Designing a minibinder against a bacterial NIPSNAP family protein

A phenylalanine on a helix, offering its broad aromatic ring to an approaching binder, is the most distinctive residue of this site. It belongs to our target, a bacterial NIPSNAP family protein. Every structure and outcome here is predicted, and none rests on a binding measurement.

The target's sequence: MIYEQRTYRVGAGKAPEFLKLYEAEGLEIITKYATLIGCWTTESGPLNSVVFLWAYDDFGHRSAQRAKLAADDAWQAFVPKLLPYLVHQESVFLTPAAFSPHA

The starting minibinder, 93 residues long: QAAQRRRLRRILQQVQELFEEIAAQQPADDAPEQFAAFEGGFSREERQRMERELQRIEAMLDDDEITERELEKIARQLEGLLAYLRAQRRRLQ

Modelled complex:
């Protein structure tokens, strides 16, 4: 298993609207291709951020699923609606420790 | 197994060439990026992770004691990587 932490910094005060839009129009689409482990907003550090944690079998599987997501017509229509909210985004790949409940 | 190992090396070379082609078309890592730009290319972290994965696969294919099960896993991984890189190249064109 590999994990991808994606962090989106959104406009000040816009995290609730971002999450509402994502849940209503994006979540069902992307979860066809990736396993959601969790989604959080930050309470300290980089403020106005939304953190997603995704799981894949391995990096090759992640690559194949991202190709399918990129080709999904509904996803292509959804992504432009997110753009006005985004200030910055990052991706970090994580390998689980053996004791992790998600290993 | 020798024939499959040679075939997978050729596929790995195709993946490596396509990865380098896409990487050459990316803006500098220190440039400001929009969410849509990440969807059409590689973040720095994704590029580094891809490089490590390709190096790992290459090392495994150079291991004379590689098993048939490991070769089948590599074949699946290379297919996924190739599909992904082709999708990324299409978005840059």
């Amino acid at each position: 298993m590999i994990y991808e932490q994606r962090t989106y910094r959104v406009g000040a005060g816009k995290a609730p609207e971002f999450l509402k839009l994502y849940e209503a129009e994006g979540l069902e689409i992307i979860t066809k291709y990736a396993t959601l482990i969790g989604c959080w907003t930050t309470e300290s550090g980089p403020l106005n951020s939304v953190v997603f944690l995704w799981a894949y079998d391995d990096f090759g599987h992640r690559s194949a699923q991202r190709a399918k997501l990129a080709a999904d017509d509904a996803w292509q229509a959804f992504v432009p609606k997110l753009l006005p909210y985004l200030v910055h985004q990052e991706s970090v790949f994580l390998t689980p420790a053996a004791f992790s409940p998600h290993a | 197994q020798a024939a499959q190992r040679r075939r997978l090396r050729r596929i790995l070379q195709q993946v490596q060439e396509l990865f380098e082609e896409i990487a050459a078309q990316q803006p500098a890592d220190d440039a400001p990026e929009q969410f849509a730009a990440f969807e059409g290319g590689f973040s720095r972290e994704e590029r580094q992770r891809m490089e490590r994965e390709l190096q790992r696969i290459e090392a495994m294919l150079d291991d004379d004691e590689i098993t048939e099960r490991e070769l089948e896993k590599i074949a699946r991984q290379l297919e996924g990587l190739l599909a992904y890189l082709r999708a990324q190249r299409r978005r840059l064109q």

At the outset, the binder's second and third helices gather around target Phe59, while a loop reaches toward target Leu86 and Gln89. Each trial mutates the best design so far, which we call the reference. Mutations are always in the binder.

Trial 1. We begin with F35M+G80A. Loop residue Phe35 rests on target Leu86, and Gly80, in the third helix, grazes target Gly60, Ser63 and Ala64. The pair scores far below the reference. No reliable binding pose emerges, so we can only suspect a missed ring or crowding by the added methyl.

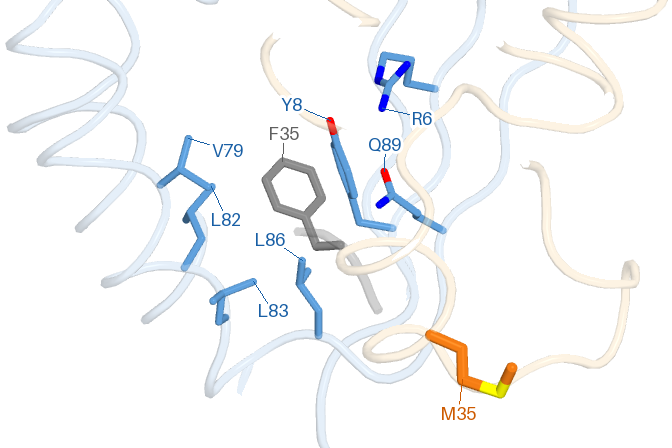
F35M overlaid on the earlier pose near target Leu83, Leu86 and Gln89, with the old side chain gray, the new one orange and target residues blue. Here and below, any dashes link polar atoms that lie close in one sampled model; the description keeps to bonds found in a majority of the models.

Trial 2. Next is F38V+Q77N. Loop residue Phe38 lies against target Gln89, while Gln77, in the third helix, hydrogen-bonds to target Asp58 and touches Gly60. This design comes out ahead in the prediction and becomes the reference. Val38 meets target Leu83 and Leu86 and makes a backbone hydrogen bond to Gln89, and Asn77 bonds to the backbone of target Gly60. Compact valine may suit the leucine patch, though either mutation could be responsible.

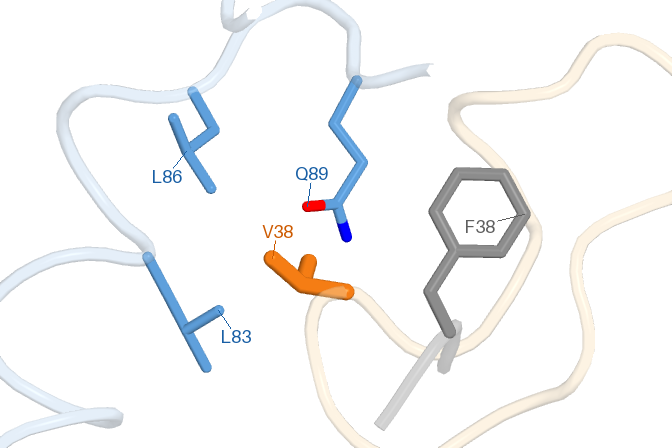
F38V beside target Leu83, Leu86 and Gln89.

Trial 3. E46W+E53K changes the second helix, where Glu46 forms a salt bridge with target Arg62 and touches Phe93, and Glu53 leans on target Phe59. The variant falls far behind in the prediction. It cannot be placed with confidence, perhaps because a bulky indole replaces the arginine's charge partner.

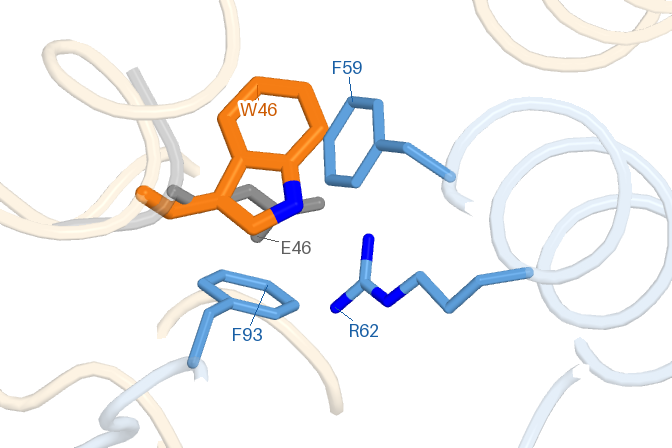
E46W overlaid on the earlier pose, with target Phe59, Arg62 and Phe93.

Trial 4. Staying on that helix, consider E45I+R49E. Glu45 skims target Ser91 and Phe93, and Arg49 lies against target Phe59 and Phe93. The result is far below the reference, with no dependable pose. Aromatic faces generally suit arginine better than a carboxylate, which may be part of the reason.

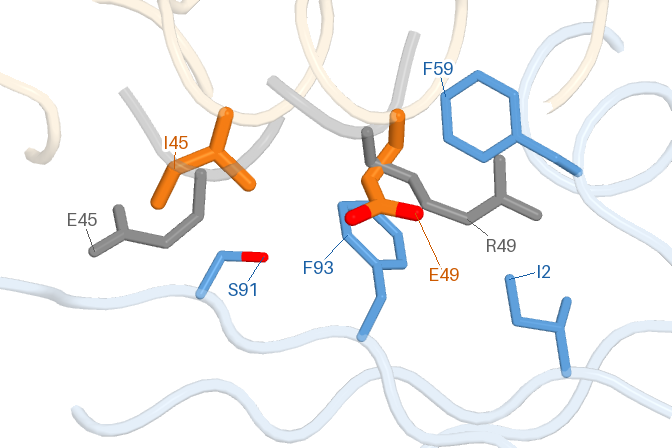
R49E and E45I with target Ile2, Phe59, Ser91 and Phe93.

Trial 5. Now take A37S+E46D. Loop residue Ala37 only brushes target Gln89, while Glu46 pairs with target Arg62 and contacts Phe93. The pair scores above the reference, and both mutations carry forward. Ser37 hydrogen-bonds to target Arg6 and Gln89, with a backbone bond to Arg66. Asp46 keeps the salt bridge despite sitting near the like charge of target Glu4, and Phe35 gains target Val87, His88 and Gln89. The new polar network plausibly helps, although the serine is never tested alone.

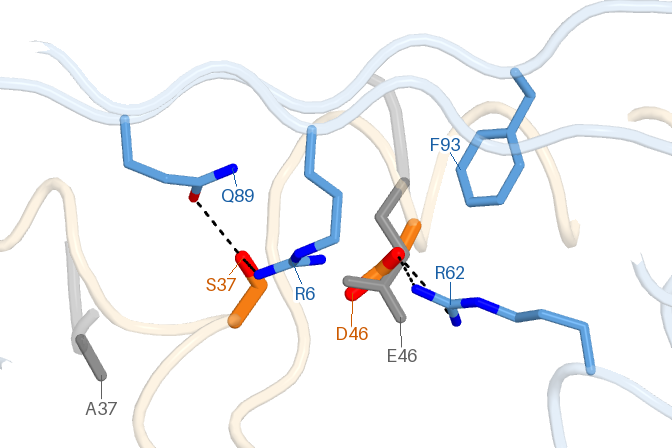
E46D and A37S with target Arg6, Arg62, Gln89 and Phe93.

Trial 6. F35E+A83E introduces two acids. Phe35 now spans target Leu86 through Gln89, whereas Ala83, in the third helix, scarcely reaches target Ala67. In the prediction, this comes out far behind. No trustworthy pose is found, and a likely cost is placing a charge against a partly hydrophobic surface.

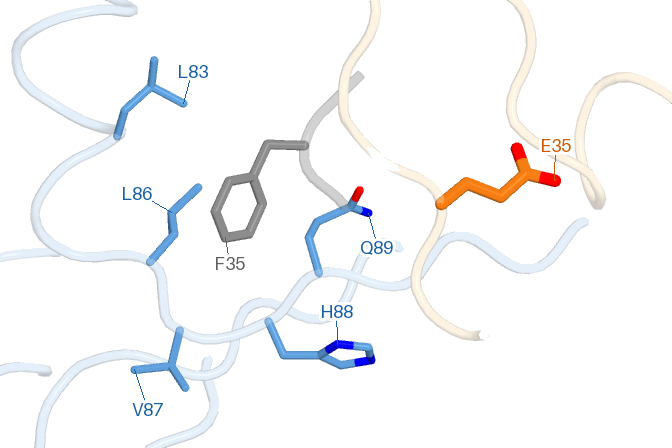
F35E overlaid on the earlier pose, with target Leu83 and Leu86 through Gln89.

Trial 7. E39W+E53M removes two acids. Loop residue Glu39 by now touches target Leu83, and Glu53 still contacts target Phe59. The design scores far below the reference and lacks a convincing pose. Hydrophobic neighbours apparently do not guarantee that hydrophobic replacements will fit.

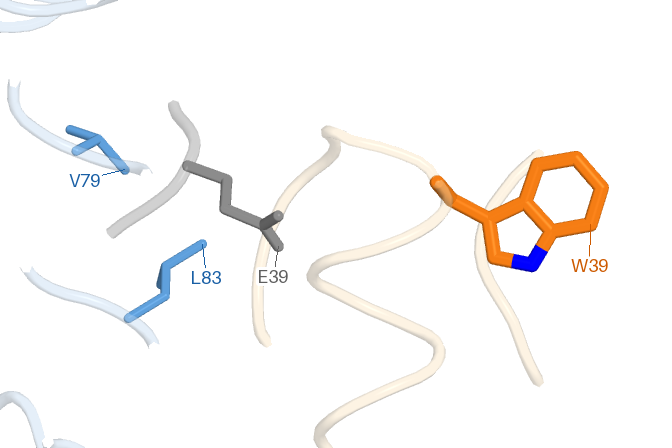
E39W overlaid on the earlier pose, near target Val79 and Leu83.

Trial 8. In V38Y+R49W, we replace the valine touching target Leu83, Leu86 and Gln89, and the arginine on target Phe59 and Phe93. The prediction puts this far behind. Its placement is uncertain, but limited room at position 38 would agree with the earlier gain when phenylalanine gave way to valine.

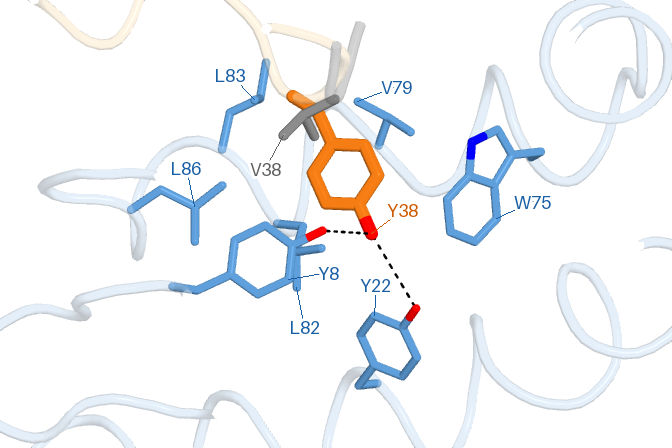
V38Y among target Tyr8, Trp75, Val79, Leu83 and Leu86.

Trial 9. We turn to R49Q+L81I. Arg49 contacts target Phe59 and Phe93, and Leu81, in the third helix, contacts target Phe59 and Gly60. The variant comes out ahead in the prediction, giving us a new reference. Gln49 retains both rings, and Ile81 retains target Phe59. With no new partners, the contacts do not explain the gain.

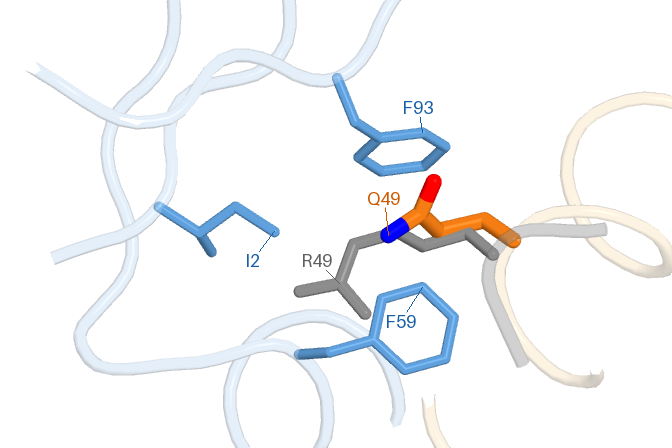
R49Q with target Ile2, Phe59 and Phe93.

Trial 10. F35A+V38A shortens two loop side chains. Both touch target Leu83, Leu86 and Gln89, and Phe35 also covers target Val87 and His88. This scores far below the reference. Both alanines reach only target Gln89, and Ser37 loses its bonds to target Arg6 and Arg66. New contacts elsewhere, including a hydrogen bond from Glu39 to target Tyr8, seem unable to replace the loop's hydrophobic packing.

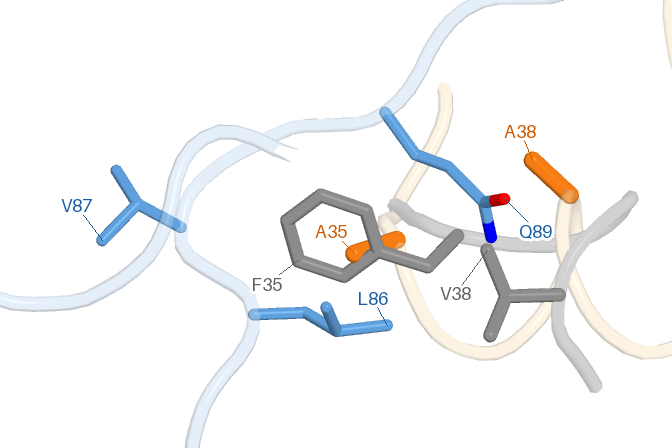
V38A and F35A near target Leu86, Val87 and Gln89, with the old binder overlaid on the new pose.

Trial 11. What about F35R+E39N? Phe35 covers that same patch, and Glu39 touches target Leu83. The pair lands far behind in the prediction. Arg35 makes just a backbone hydrogen bond to target Gln89, while Asn39 and Val38 meet target Val79, the valine leaving Leu86 and Gln89. The loop probably needs the ring to stay seated.

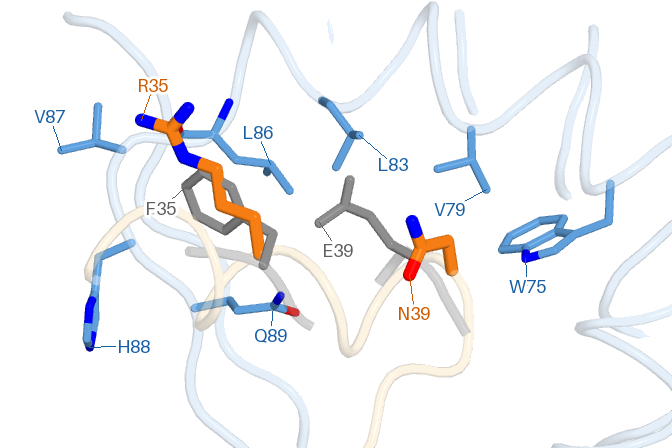
F35R and E39N with target Val79, Leu83, Leu86 and Gln89.

Trial 12. L82R+A83E alters two third-helix residues, neither in steady contact with the target. It scores above the reference and takes its place. Glu83 now rests against target Ala64, while Arg82 finds no lasting partner. The added contact or a more polar helix surface may help. Since A83E is tolerated here, F35E looks the likelier cause in trial 6.

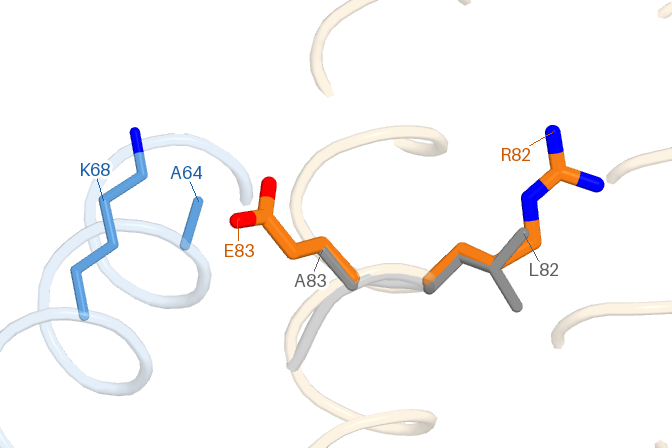
A83E and L82R with target Ala64 and Lys68.

Trial 13. Next comes Q34I+E72R. Loop residue Gln34 lightly touches target Val87, and Glu72, in the third helix, has no regular target partner. The design comes out far behind in the prediction. Ile34 settles on target Leu86, while Phe35 leaves target Leu86, Val87 and His88 and picks up Val79. Arg72 stays unengaged. The isoleucine may compete with its aromatic neighbour.

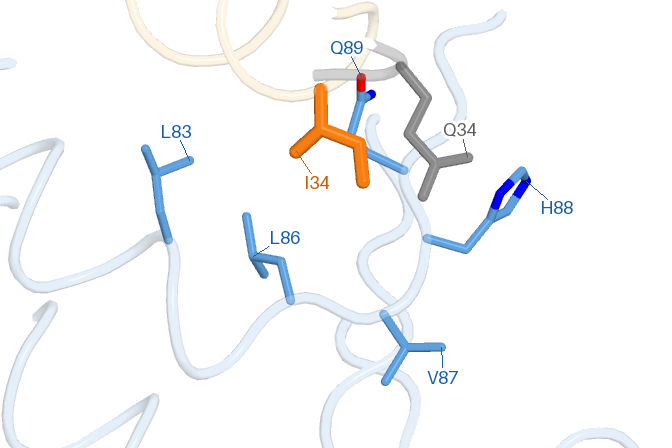
Q34I with target Leu83 and Leu86 through Gln89.

Trial 14. D30E+Q34I pairs the same mutation beside target Val87 with one at Asp30, a loop residue without steady target contact. This variant scores far below the reference. Glu30 remains free, Ile34 meets target His88, and Phe35 loses target Val87, His88 and Gln89. Both designs with Ile34 thus disturb the ring, suggesting a shared cause.

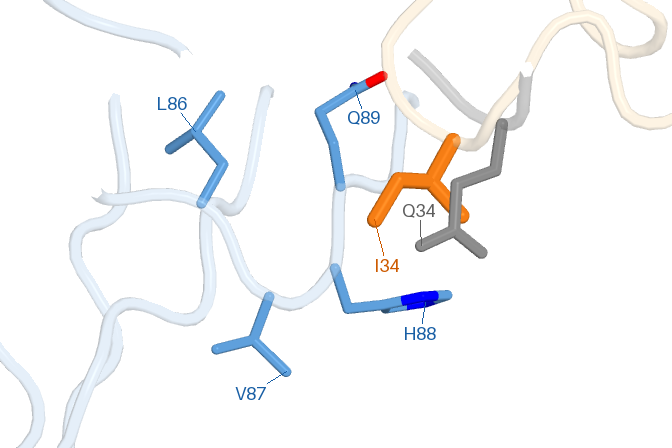
Q34I beside target Leu86, Val87, His88 and Gln89.

Trial 15. With I81S+E83N we return to the third helix, where Ile81 touches target Phe59 and Glu83 touches target Ala64. The prediction leaves this far behind. Ser81 merely grazes target Gly60 and Ser63, and Asn83 holds no steady contact. Lost hydrophobic cover on target Phe59 is a plausible cost, though the two effects cannot be separated.

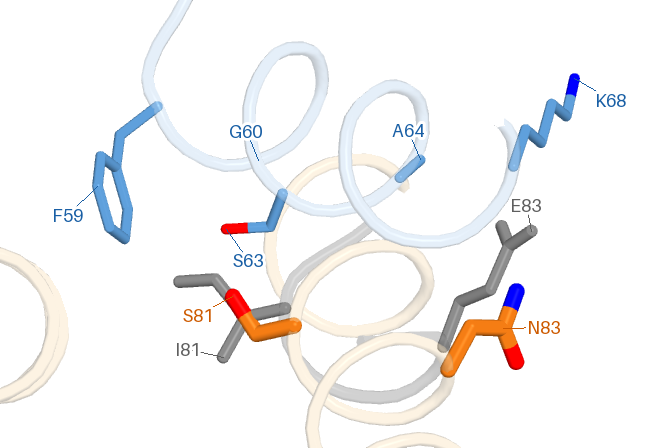
I81S and E83N with target Phe59, Gly60, Ser63 and Ala64.

Trial 16. D30E+E33D exchanges acids at two loop positions that make no sustained target contact. It scores about level with the reference, which we keep. Neither new residue engages the target, although Glu45 loses its packing against target Ser91. D30E appears tolerated, pointing further to Q34I in trial 14.

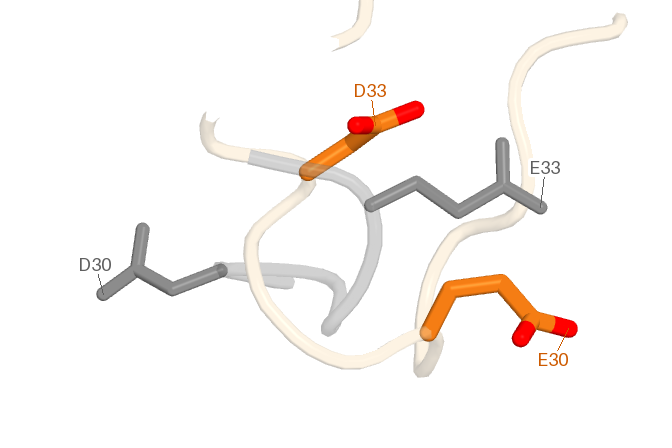
D30E and E33D, with the old binder overlaid on the new pose and no target residue near enough to draw.

The best design is therefore that of trial 12, carrying A37S+F38V+E46D+R49Q+Q77N+L81I+L82R+A83E. It scores far above the start and has a confidently predicted interface.

Its sequence: QAAQRRRLRRILQQVQELFEEIAAQQPADDAPEQFASVEGGFSREDRQQMERELQRIEAMLDDDEITERELEKIARNLEGIREYLRAQRRRLQ

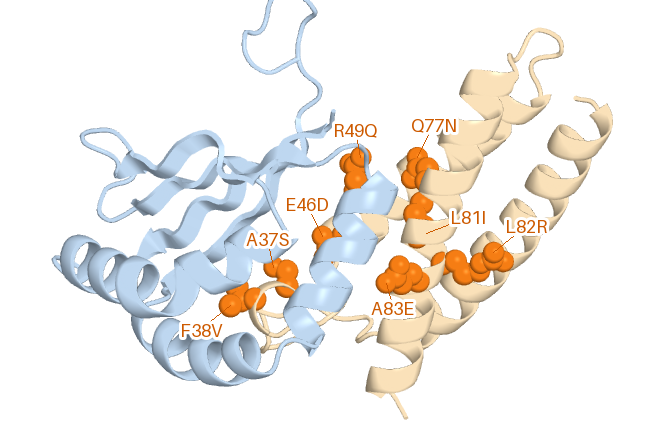
The final complex, with the target pale blue, the binder pale orange and side chains that differ from the start as orange spheres.

So what does this target want? Remembering that mutations came in pairs, the predictions favor a binder loop with phenylalanine at 35 and compact valine at 38, covering target Leu83, Leu86 and the adjoining strand. Between them, they favor a small hydrogen-bonding residue at 37, reaching target Arg6 and Gln89.

On the binder's helices, they favor surrounding target Phe59 with Gln49, Met50, Glu53 and a branched hydrophobic residue at 81. An acid at 46 faces target Arg62, asparagine at 77 bonds to the backbone of target Gly60, and glutamate at 83 meets target Ala64. The predictions argue against replacing binder Phe35, putting isoleucine beside it at 34, shrinking 38 to alanine or 81 to serine, and introducing large aromatics at 38, 39, 46 or 49.